# Redesigning a helical minibinder against ALG13

A methionine sits at the start of a helix on the target, offering a long, flexible, nonpolar side chain for a partner to pack against. The target is UDP-N-acetylglucosamine transferase subunit ALG13 from Enterobacterales, possibly one domain of the full protein, and the binder is a 75-residue miniprotein. All structures and effects here come from computational prediction and may not hold for real binding.

Target sequence: MIFCSVGTQLPFQRLVEFIIRWSNEIDFNKTEIIIQSGSSVDVALPENIKVLGFISVQEFSSIFERAELIVSHAGMGNIISSLELAKPIVILPRLSSLNEHRNDHQIDSANRFSELDTVFVANDYDDFCDSIRNAKEFKSGSLEMKYPEREKLTNYLKAEISN

Starting binder: NLEKLIKKLIKLLASDDEENDEEIMKLIDQIKDYIKKYGFDEKHIIKAISSVIKQNDLSESQIEKLIIIIAIIVR

Predicted structure:
Amino acid sequence: MIFCSVGTQLPFQRLVEFIIRWSNEIDFNKTEIIIQSGSSVDVALPENIKVLGFISVQEFSSIFERAELIVSHAGMGNIISSLELAKPIVILPRLSSLNEHRNDHQIDSANRFSELDTVFVANDYDDFCDSIRNAKEFKSGSLEMKYPEREKLTNYLKAEISN
Amino acid sequence: NLEKLIKKLIKLLASDDEENDEEIMKLIDQIKDYIKKYGFDEKHIIKAISSVIKQNDLSESQIEKLIIIIAIIVR
């Protein structure tokens, strides 16, 4: 299952159109896709794609945990959750030139996290399709390398706190 | 100092507000540059984090988010 999250307050039609187009044109297995959109979606939806409106924090967390791949805007919350849950994430940054955001700070966020092996940044539809392919092929081995350092830090801090 | 920067980072993360994303990113850069400039090793960084956690009443979620971000910074 793929979870596509556009964020909490602004529509992101371009991301919604990209994932629907990718499903129709590329993914012949018709992987289940759940889209969280804060607005109505004006296109006809295939049977494998569901659009959710407002959902609770618990529902969001449950869907996020079940997903094998996250597709998202460049929001810090979704990026951090993907790293916490060891899930690959494909990011499409909102652009001010397309009136998707007031500024281009999501580009800066995406660039900062693009150094991580599990974070894939797309800039157009062709990049988006390549990013999904690469993210689906990604092995958890790179996440394991990150986990030893995170686990070491976590264990050290838990010992300091639990005194 | 490093503890001040970490404390400010925790405060911004606690809000869980997408509006703070830009300020969080700037602060991550400031912490990274500070560590690099003064050559802080892992022990100094862990000590600073531990001091801030002990001085503040952080939730488990706040501590987990902090750990993830600091792990990114020290890379």

In the starting model, binder helix 2 lay against that methionine, Met76, and the target's His105 and Arg112. Helices 3 and 4 covered the target's C-terminal helix, including Leu153 and Leu157, and helix 4 also reached its Ile80 and Phe113. Each trial made substitutions in the binder and was compared with the working design, the best obtained up to that point.

## Trial 1: Lys54Ala, Ile63Thr, Arg75Gln

These three substitutions were together predicted to be harmless, with no clear benefit, so the starting binder remained the working design. Lys54 in helix 3 and Ile63 in helix 4 had only grazed the target, and their replacements made no steady contact. At the binder's C-terminus, Gln75 settled against the target's Glu149. The changes all lay at the interface's margins.

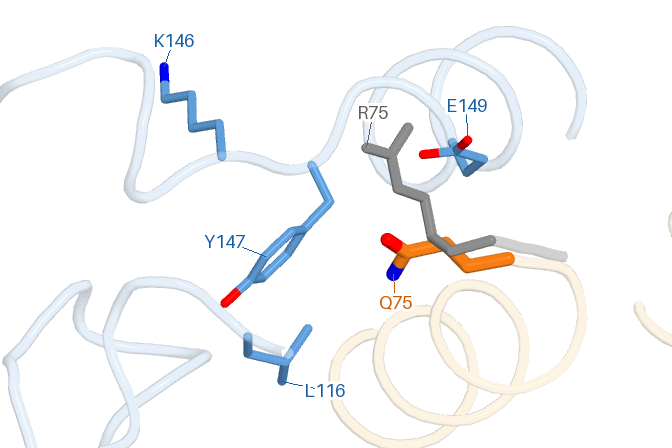
Arg75Gln near the target's Tyr147 and Glu149, with the old side chain gray, the new one orange and target residues blue. In every panel, a dashed line is a polar contact in that particular model; some don't hold up in repeat predictions, and the text doesn't count them.

## Trial 2: Ile67Leu

Ile67Leu, in helix 4, was predicted to leave binding essentially unchanged and was not kept. Both isomers packed against the target's Leu153, Thr154 and Leu157, suggesting that this largely nonpolar surface accepted either branching pattern.

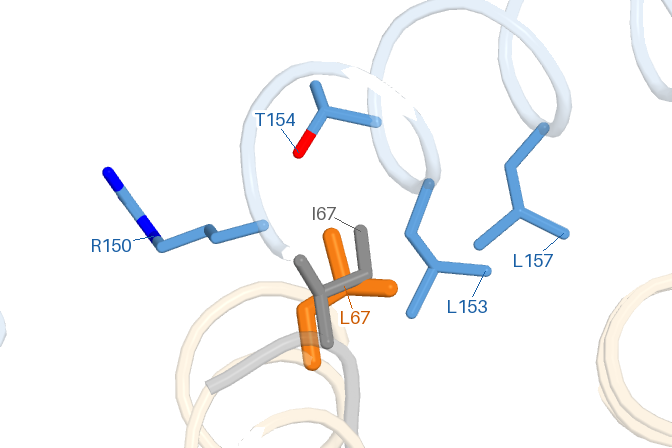
Ile67Leu beside the target's Leu153, Thr154 and Leu157.

## Trial 3: Ser15Ala, Gly39Ala, Ser50Lys, Arg75Asn

This combination was predicted to boost binding and became the working design. In helix 3, Ser50 had rested against the target's Glu160; the longer Lys50 kept that contact and added a hydrogen bond to its backbone. Asn75 brushed the target's Arg150, neither alanine made steady contact, and binder Glu18 came against the target's His73. The hydrogen bond was a plausible contributor, but its effect was not isolated.

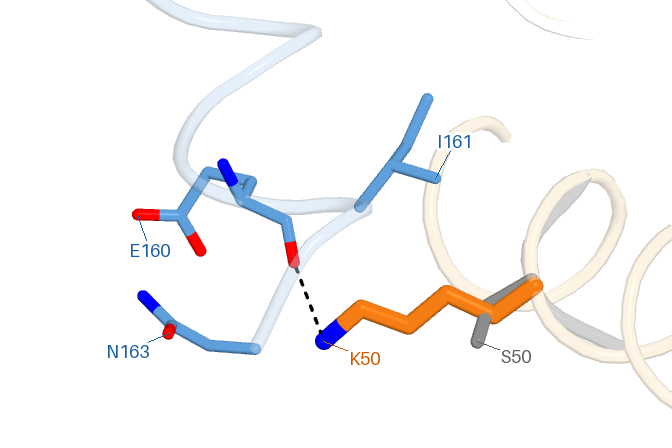
Ser50Lys near the target's Glu160, Ile161 and Asn163, with the old binder laid onto the new pose.

## Trial 4: Met25Leu

Replacing Met25 in helix 2 with leucine was predicted to be harmless but no improvement, and methionine stayed. Leu25 preserved the packing against the target's Met76 and Arg112 and also reached Asp108 and Ser109. Either nonpolar side chain apparently served here.

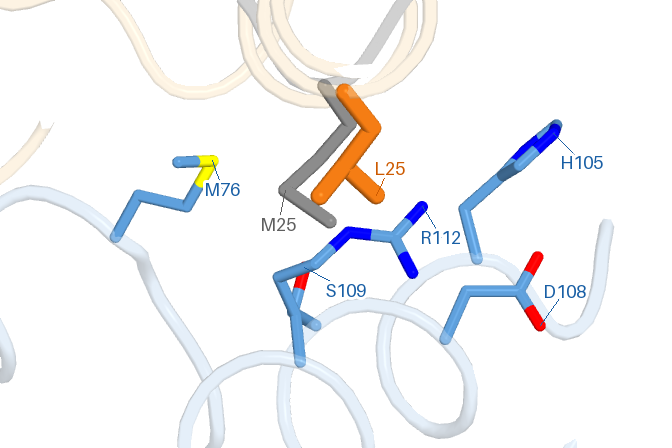
Met25Leu among the target's Met76, Asp108, Ser109 and Arg112.

## Trial 5: Ser61Tyr

Ser61Tyr was predicted to diminish binding and was discarded. The serine, in helix 4, had donated a hydrogen bond to the target's Glu84. Tyrosine made no steady contact, and binder Glu64 also lost its packing against Glu84. Although both side chains carry a hydroxyl, the ring probably held it too far out to serve the same partner.

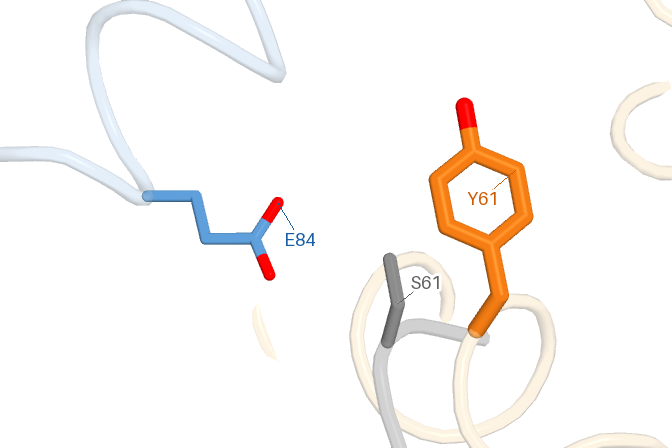
Ser61Tyr and the target's Glu84.

## Trial 6: Glu18His

A histidine in place of Glu18 was predicted to be harmful, so the glutamate stayed. From helix 2, it had packed against the target's Gly7, Thr8 and His73 and hydrogen-bonded to His73. The variant could not be placed on the target with confidence. A flexible side chain ending in a hydrogen-bond acceptor may have suited these loops better than a ring.

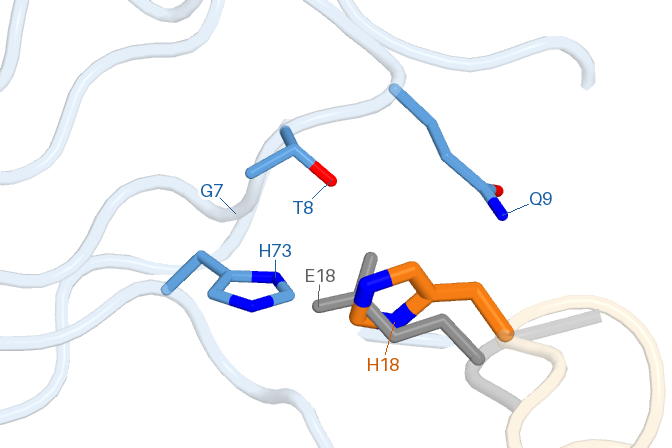
Glu18His by the target's Gly7, Thr8, Gln9 and His73.

## Trial 7: Glu42Asp, Ile67Leu, Ile69Val

Together these conservative substitutions were predicted to be helpful, and all were carried forward. Asp42 in helix 3 lost the glutamate's faint contacts with the target's Leu153 and Tyr156. Leu67 kept the target's Leu157, Lys158 and Ile161 but left Thr154, while Val69 packed against its Ile80 as isoleucine had. These contacts did not explain the gain.

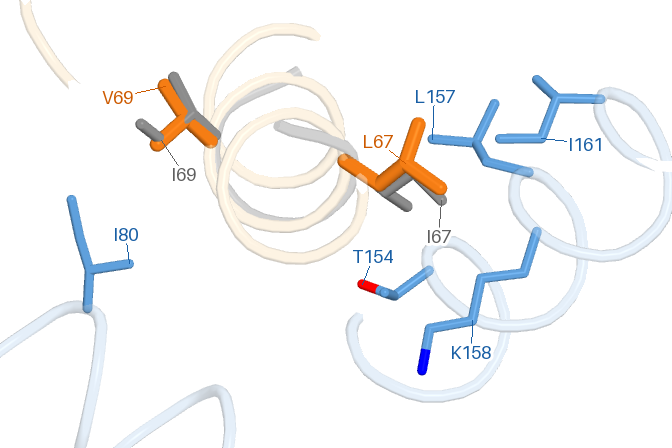
Ile67Leu and Ile69Val with the target's Ile80, Leu157, Lys158 and Ile161.

## Trial 8: Asp17Glu, Glu22Leu, Glu64Met, Asn75Phe

Binding was predicted to diminish with this set, which was dropped. Glu22 in helix 2 had formed a salt bridge with the target's Arg102 and hydrogen bonds with Asn103 and His105; leucine merely grazed His105. Met64 removed a like charge near the target's Glu84 but sacrificed a salt bridge to Lys158. Glu17 lost a marginal contact, and Phe75 gained packing against the target's Glu149, Arg150 and Leu153. The lost polar interactions probably outweighed that packing.

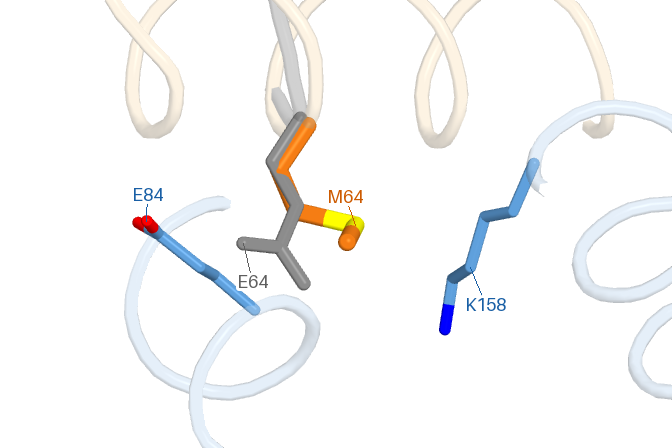
Glu64Met with the target's Glu84 and Lys158.

## Trial 9: Leu13Phe, Asp17Glu, Glu19Ser, Leu67Gln

This group was predicted to be very harmful and was rejected. No reliable pose emerged. Binder residues 13, 17 and 19 had made only glancing contacts, whereas Leu67 had packed against the target's Leu157, Lys158 and Ile161. A polar amide on that hydrophobic surface was the likeliest cause, though it was not tested alone.

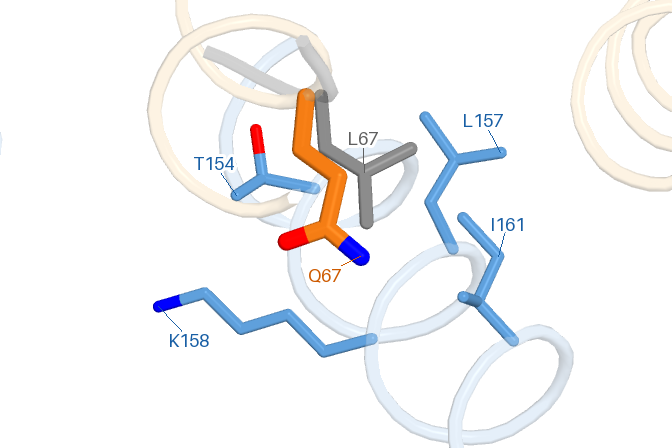
Leu67Gln facing the target's Leu157, Lys158 and Ile161.

## Trial 10: Glu19Ile, Ile28Phe, Ile53Ser, Asn75Thr

These substitutions were predicted to diminish binding, and none was retained. Phe28 in helix 2 gained packing against the target's Met76, Thr75 hydrogen-bonded to its Arg150, and position 19 still only brushed its Gln9. However, Ser53 in helix 3 gave up isoleucine's contact with the target's Ile161, and binder Ala71 left the target's Leu153. Reduced cover of the C-terminal helix may have outweighed the gains.

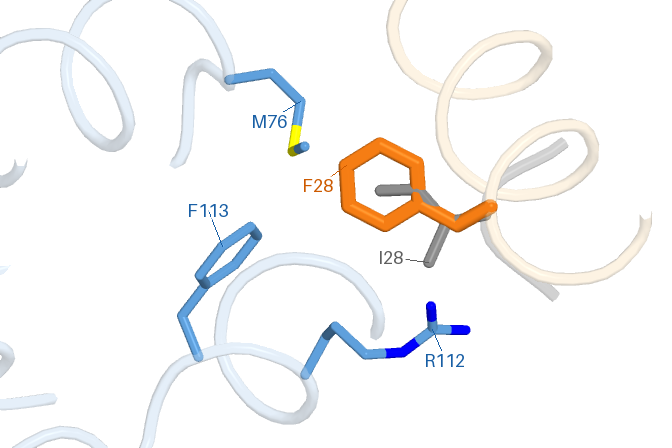
Ile28Phe near the target's Met76, Arg112 and Phe113.

## Trial 11: Ile24Met

Ile24Met alone was predicted to boost binding and entered the working design. The isoleucine, in helix 2, had scarcely reached the target's Met76, whereas methionine packed against it. Binder Glu19 also settled against the target's Gln9. The longer, unbranched side chain probably closed a gap while keeping the contact nonpolar.

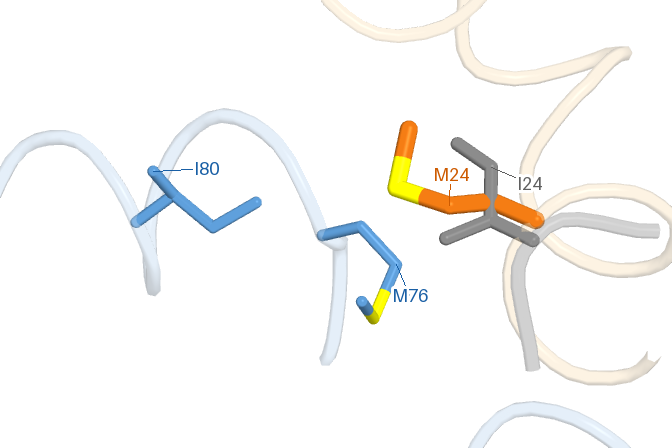
Ile24Met beside the target's Met76 and Ile80.

## Trial 12: Lys65His, Leu67Trp, Ile68Tyr, Ala71Met

This remodelling of helix 4 was predicted to diminish binding sharply and was discarded. The binder had no dependable placement. Lys65 had formed a salt bridge with the target's Glu84, while Leu67, Ile68 and Ala71 had packed against its Leu157, Leu83 and Leu153, respectively. So much added bulk probably crowded the interface, and mostly neutral histidine would replace lysine's charge poorly.

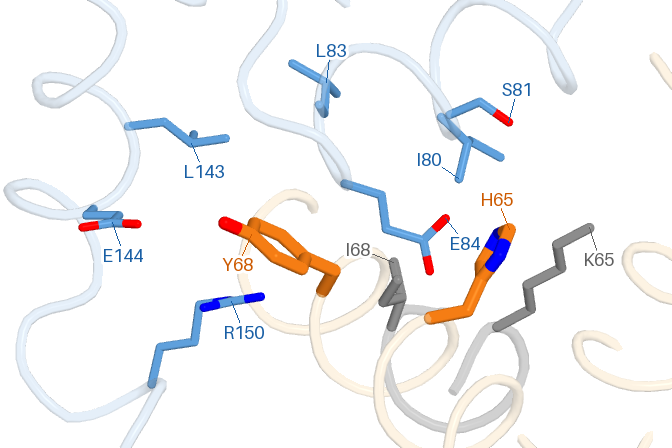
Ile68Tyr and Lys65His near the target's Ile80, Leu83 and Glu84.

## Trial 13: Ile45Val, Glu60Arg, Glu64Lys, Lys65Arg

The predicted effect of this set was helpful, and it became the working design. Arg65 kept the salt bridge to the target's Glu84 and added a hydrogen bond to Ser81. Lys64 gave up the bridge to the target's Lys158 but put a positive charge beside Glu84. Previously out of contact, position 60 now hydrogen-bonded to the backbone of the target's Asn163, and position 45 packed against its Leu153.

The pose also shifted, giving binder Phe40 a backbone hydrogen bond and Asp42 a salt bridge to the target's Arg150. Better charge matching may have helped, but no single substitution could be credited.

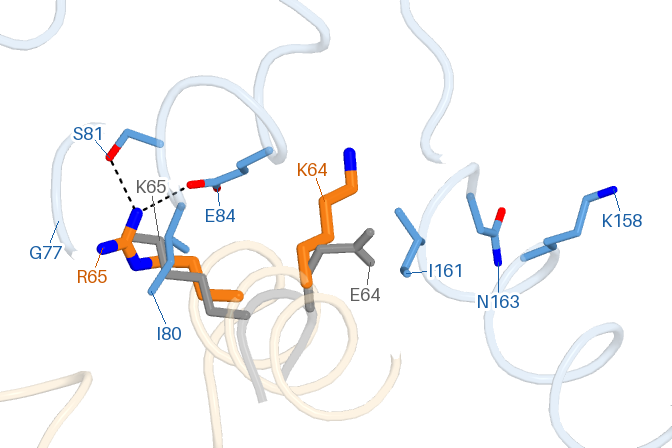
Lys65Arg and Glu64Lys with the target's Ser81, Glu84, Lys158 and Ile161.

## Trial 14: Ala71Leu, Ile72Val

This pair near the end of helix 4 was predicted to boost binding and was kept. In the shifted pose, Ala71 had packed only against the target's Met145; leucine also reached Leu143, Thr154, Leu157 and Lys158. Val72 retained the target's Arg112 and Phe113 but lost Leu116, and binder Asn75 gained a hydrogen bond to the backbone of the target's Glu149. Leucine probably filled a hydrophobic space, although the smaller neighbor may also have mattered.

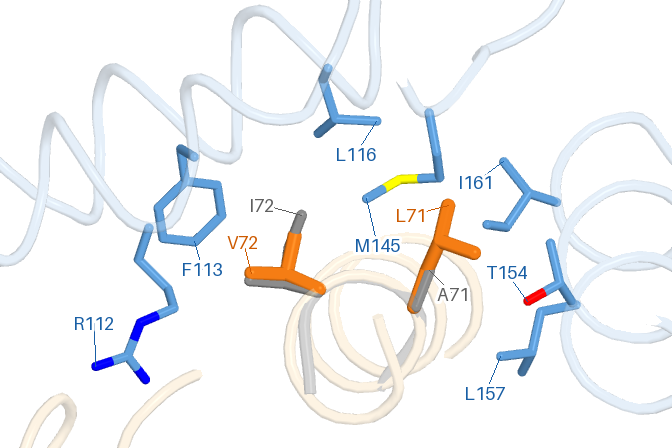
Ala71Leu and Ile72Val among the target's Arg112, Phe113, Met145, Thr154 and Leu157.

## Trial 15: Asp41Thr

Asp41Thr was predicted to make little difference and was not adopted. Both residues, in the loop before helix 3, only skimmed the target's Arg150, so the aspartate's charge apparently contributed little.

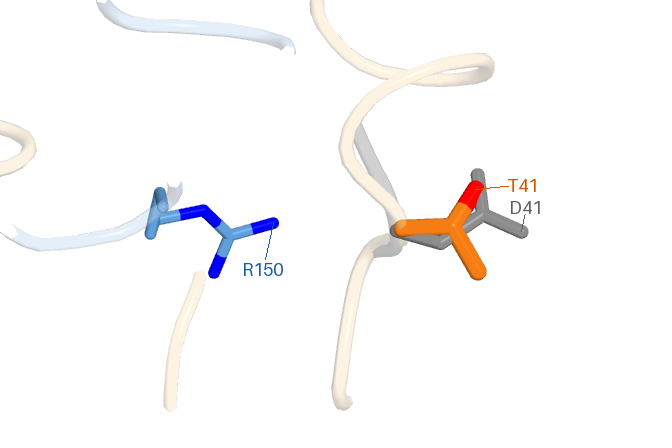
Asp41Thr near the target's Arg150.

## Trial 16: Ile53Lys

Lysine at position 53 was predicted to be harmless, but without a gain the working design stood. Ile53 no longer had a steady target contact, and lysine formed a salt bridge with the target's Glu160. Meanwhile, binder Met25 lost the target's Asp108, and Leu71 its Lys158. Those losses, or competition from water, may have offset the new ion pair.

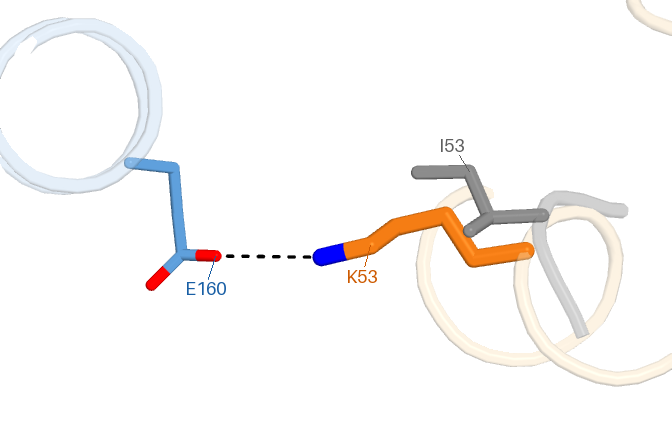
Ile53Lys and the target's Glu160.

## Trial 17: Glu19Tyr, Asp21Glu

These two helix 2 substitutions were predicted to be severely harmful and were dropped. Tyr19 grazed the target's Gln9, as glutamate had. Glu21 kept aspartate's packing and hydrogen bond to the backbone of the target's Met76 and added contact with Gly75. Nothing in these contacts accounted for so large a loss.

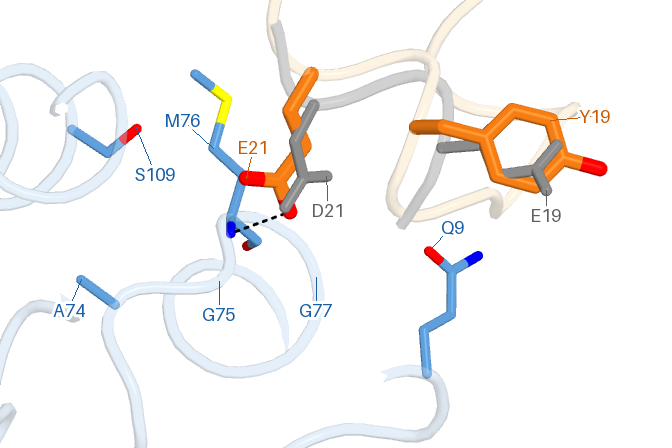
Asp21Glu and Glu19Tyr near the target's Gln9, Gly75 and Met76.

## Trial 18: Met25Leu, Ile28Met, Asp41Thr

Predicted binding held about level with this combination, which was not kept. Leu25 packed against the target's Met76, Asp108 and Arg112 but lost Ser109. Met28 and Thr41 remained as peripheral as their predecessors. Unlike methionine at position 24, Met28 did not close on the target's Met76.

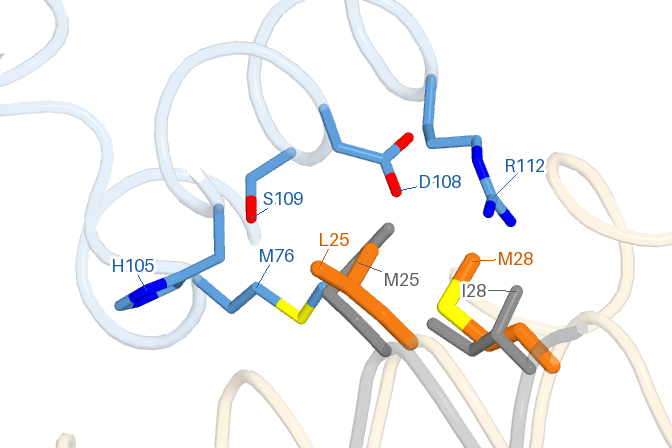
Met25Leu and Ile28Met with the target's Met76, Asp108, Ser109 and Arg112.

## Trial 19: Glu18Asp, Phe40Arg, Arg65Ala

This set was predicted to diminish binding greatly and was rejected. Glu18 had hydrogen-bonded to the backbone and side chain of the target's Thr8; the shorter aspartate only skimmed that loop. Arg40 lost the backbone hydrogen bond to the target's Arg150, and Ala65 lost the bonds to its Ser81 and Glu84. New contacts from binder Asp17 and Glu19 to the target's Gln9 apparently could not compensate.

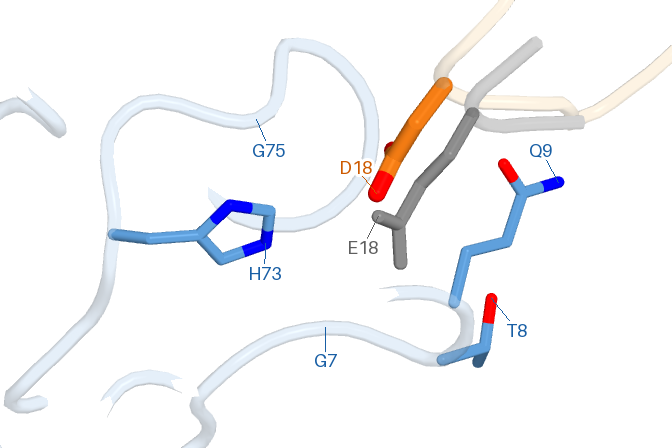
Glu18Asp by the target's Gly7, Thr8, His73 and Gly75.

## The final design

The best design came from trial 14 and carried the substitutions of trials 3, 7, 11, 13 and 14. It was predicted to bind far better than the starting binder, with a confidently modelled interface.

Final binder: NLEKLIKKLIKLLAADDEENDEEMMKLIDQIKDYIKKYAFDDKHVIKAIKSVIKQNDLSRSQIKRLLIVILVIVN

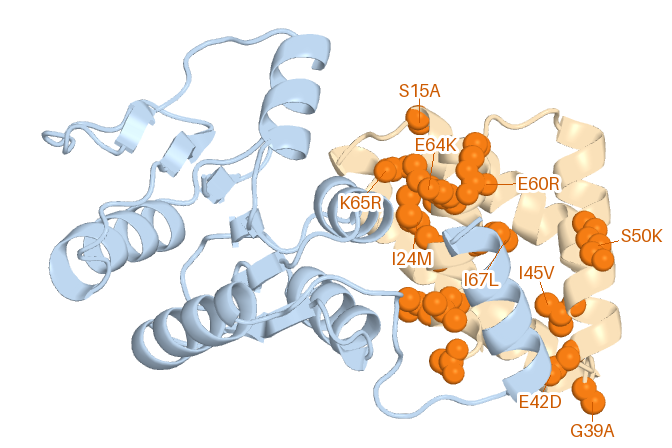
The final complex, with the target pale blue, the binder pale orange and side chains that differ from the start shown as orange spheres.

## What the target wants from a binder

Along helix 2, the predictions favored nonpolar packing around the target's Met76, with methionine at binder position 24 and methionine or leucine at 25. Acidic residues framed this patch: binder Glu18 reached the target's Thr8, Asp21 the Met76 backbone, Glu22 Asn103 and His105, and Asp29 Arg112.

On helix 4, they favored moderately sized aliphatic side chains: Leu67 and Leu71 against the target's Leu157 and its neighbors, Ile68 against Leu83, Val69 against Ile80 and Val72 against Phe113. The target's Glu84 was best served by a small hydrogen-bond donor at binder position 61 and basic residues at 64 and 65. From helix 3, Val45 and Ile46 covered the target's Leu153, and Asp42 paired with its Arg150.

The predictions argued most directly against tyrosine at binder position 61 and histidine at 18. Combined substitutions also cautioned against a polar residue at 67, several bulky residues on helix 4, changing 19 and 21 together, and removing the polar contacts at 18, 22 or 65. An added contact or salt bridge did not by itself ensure better predicted binding.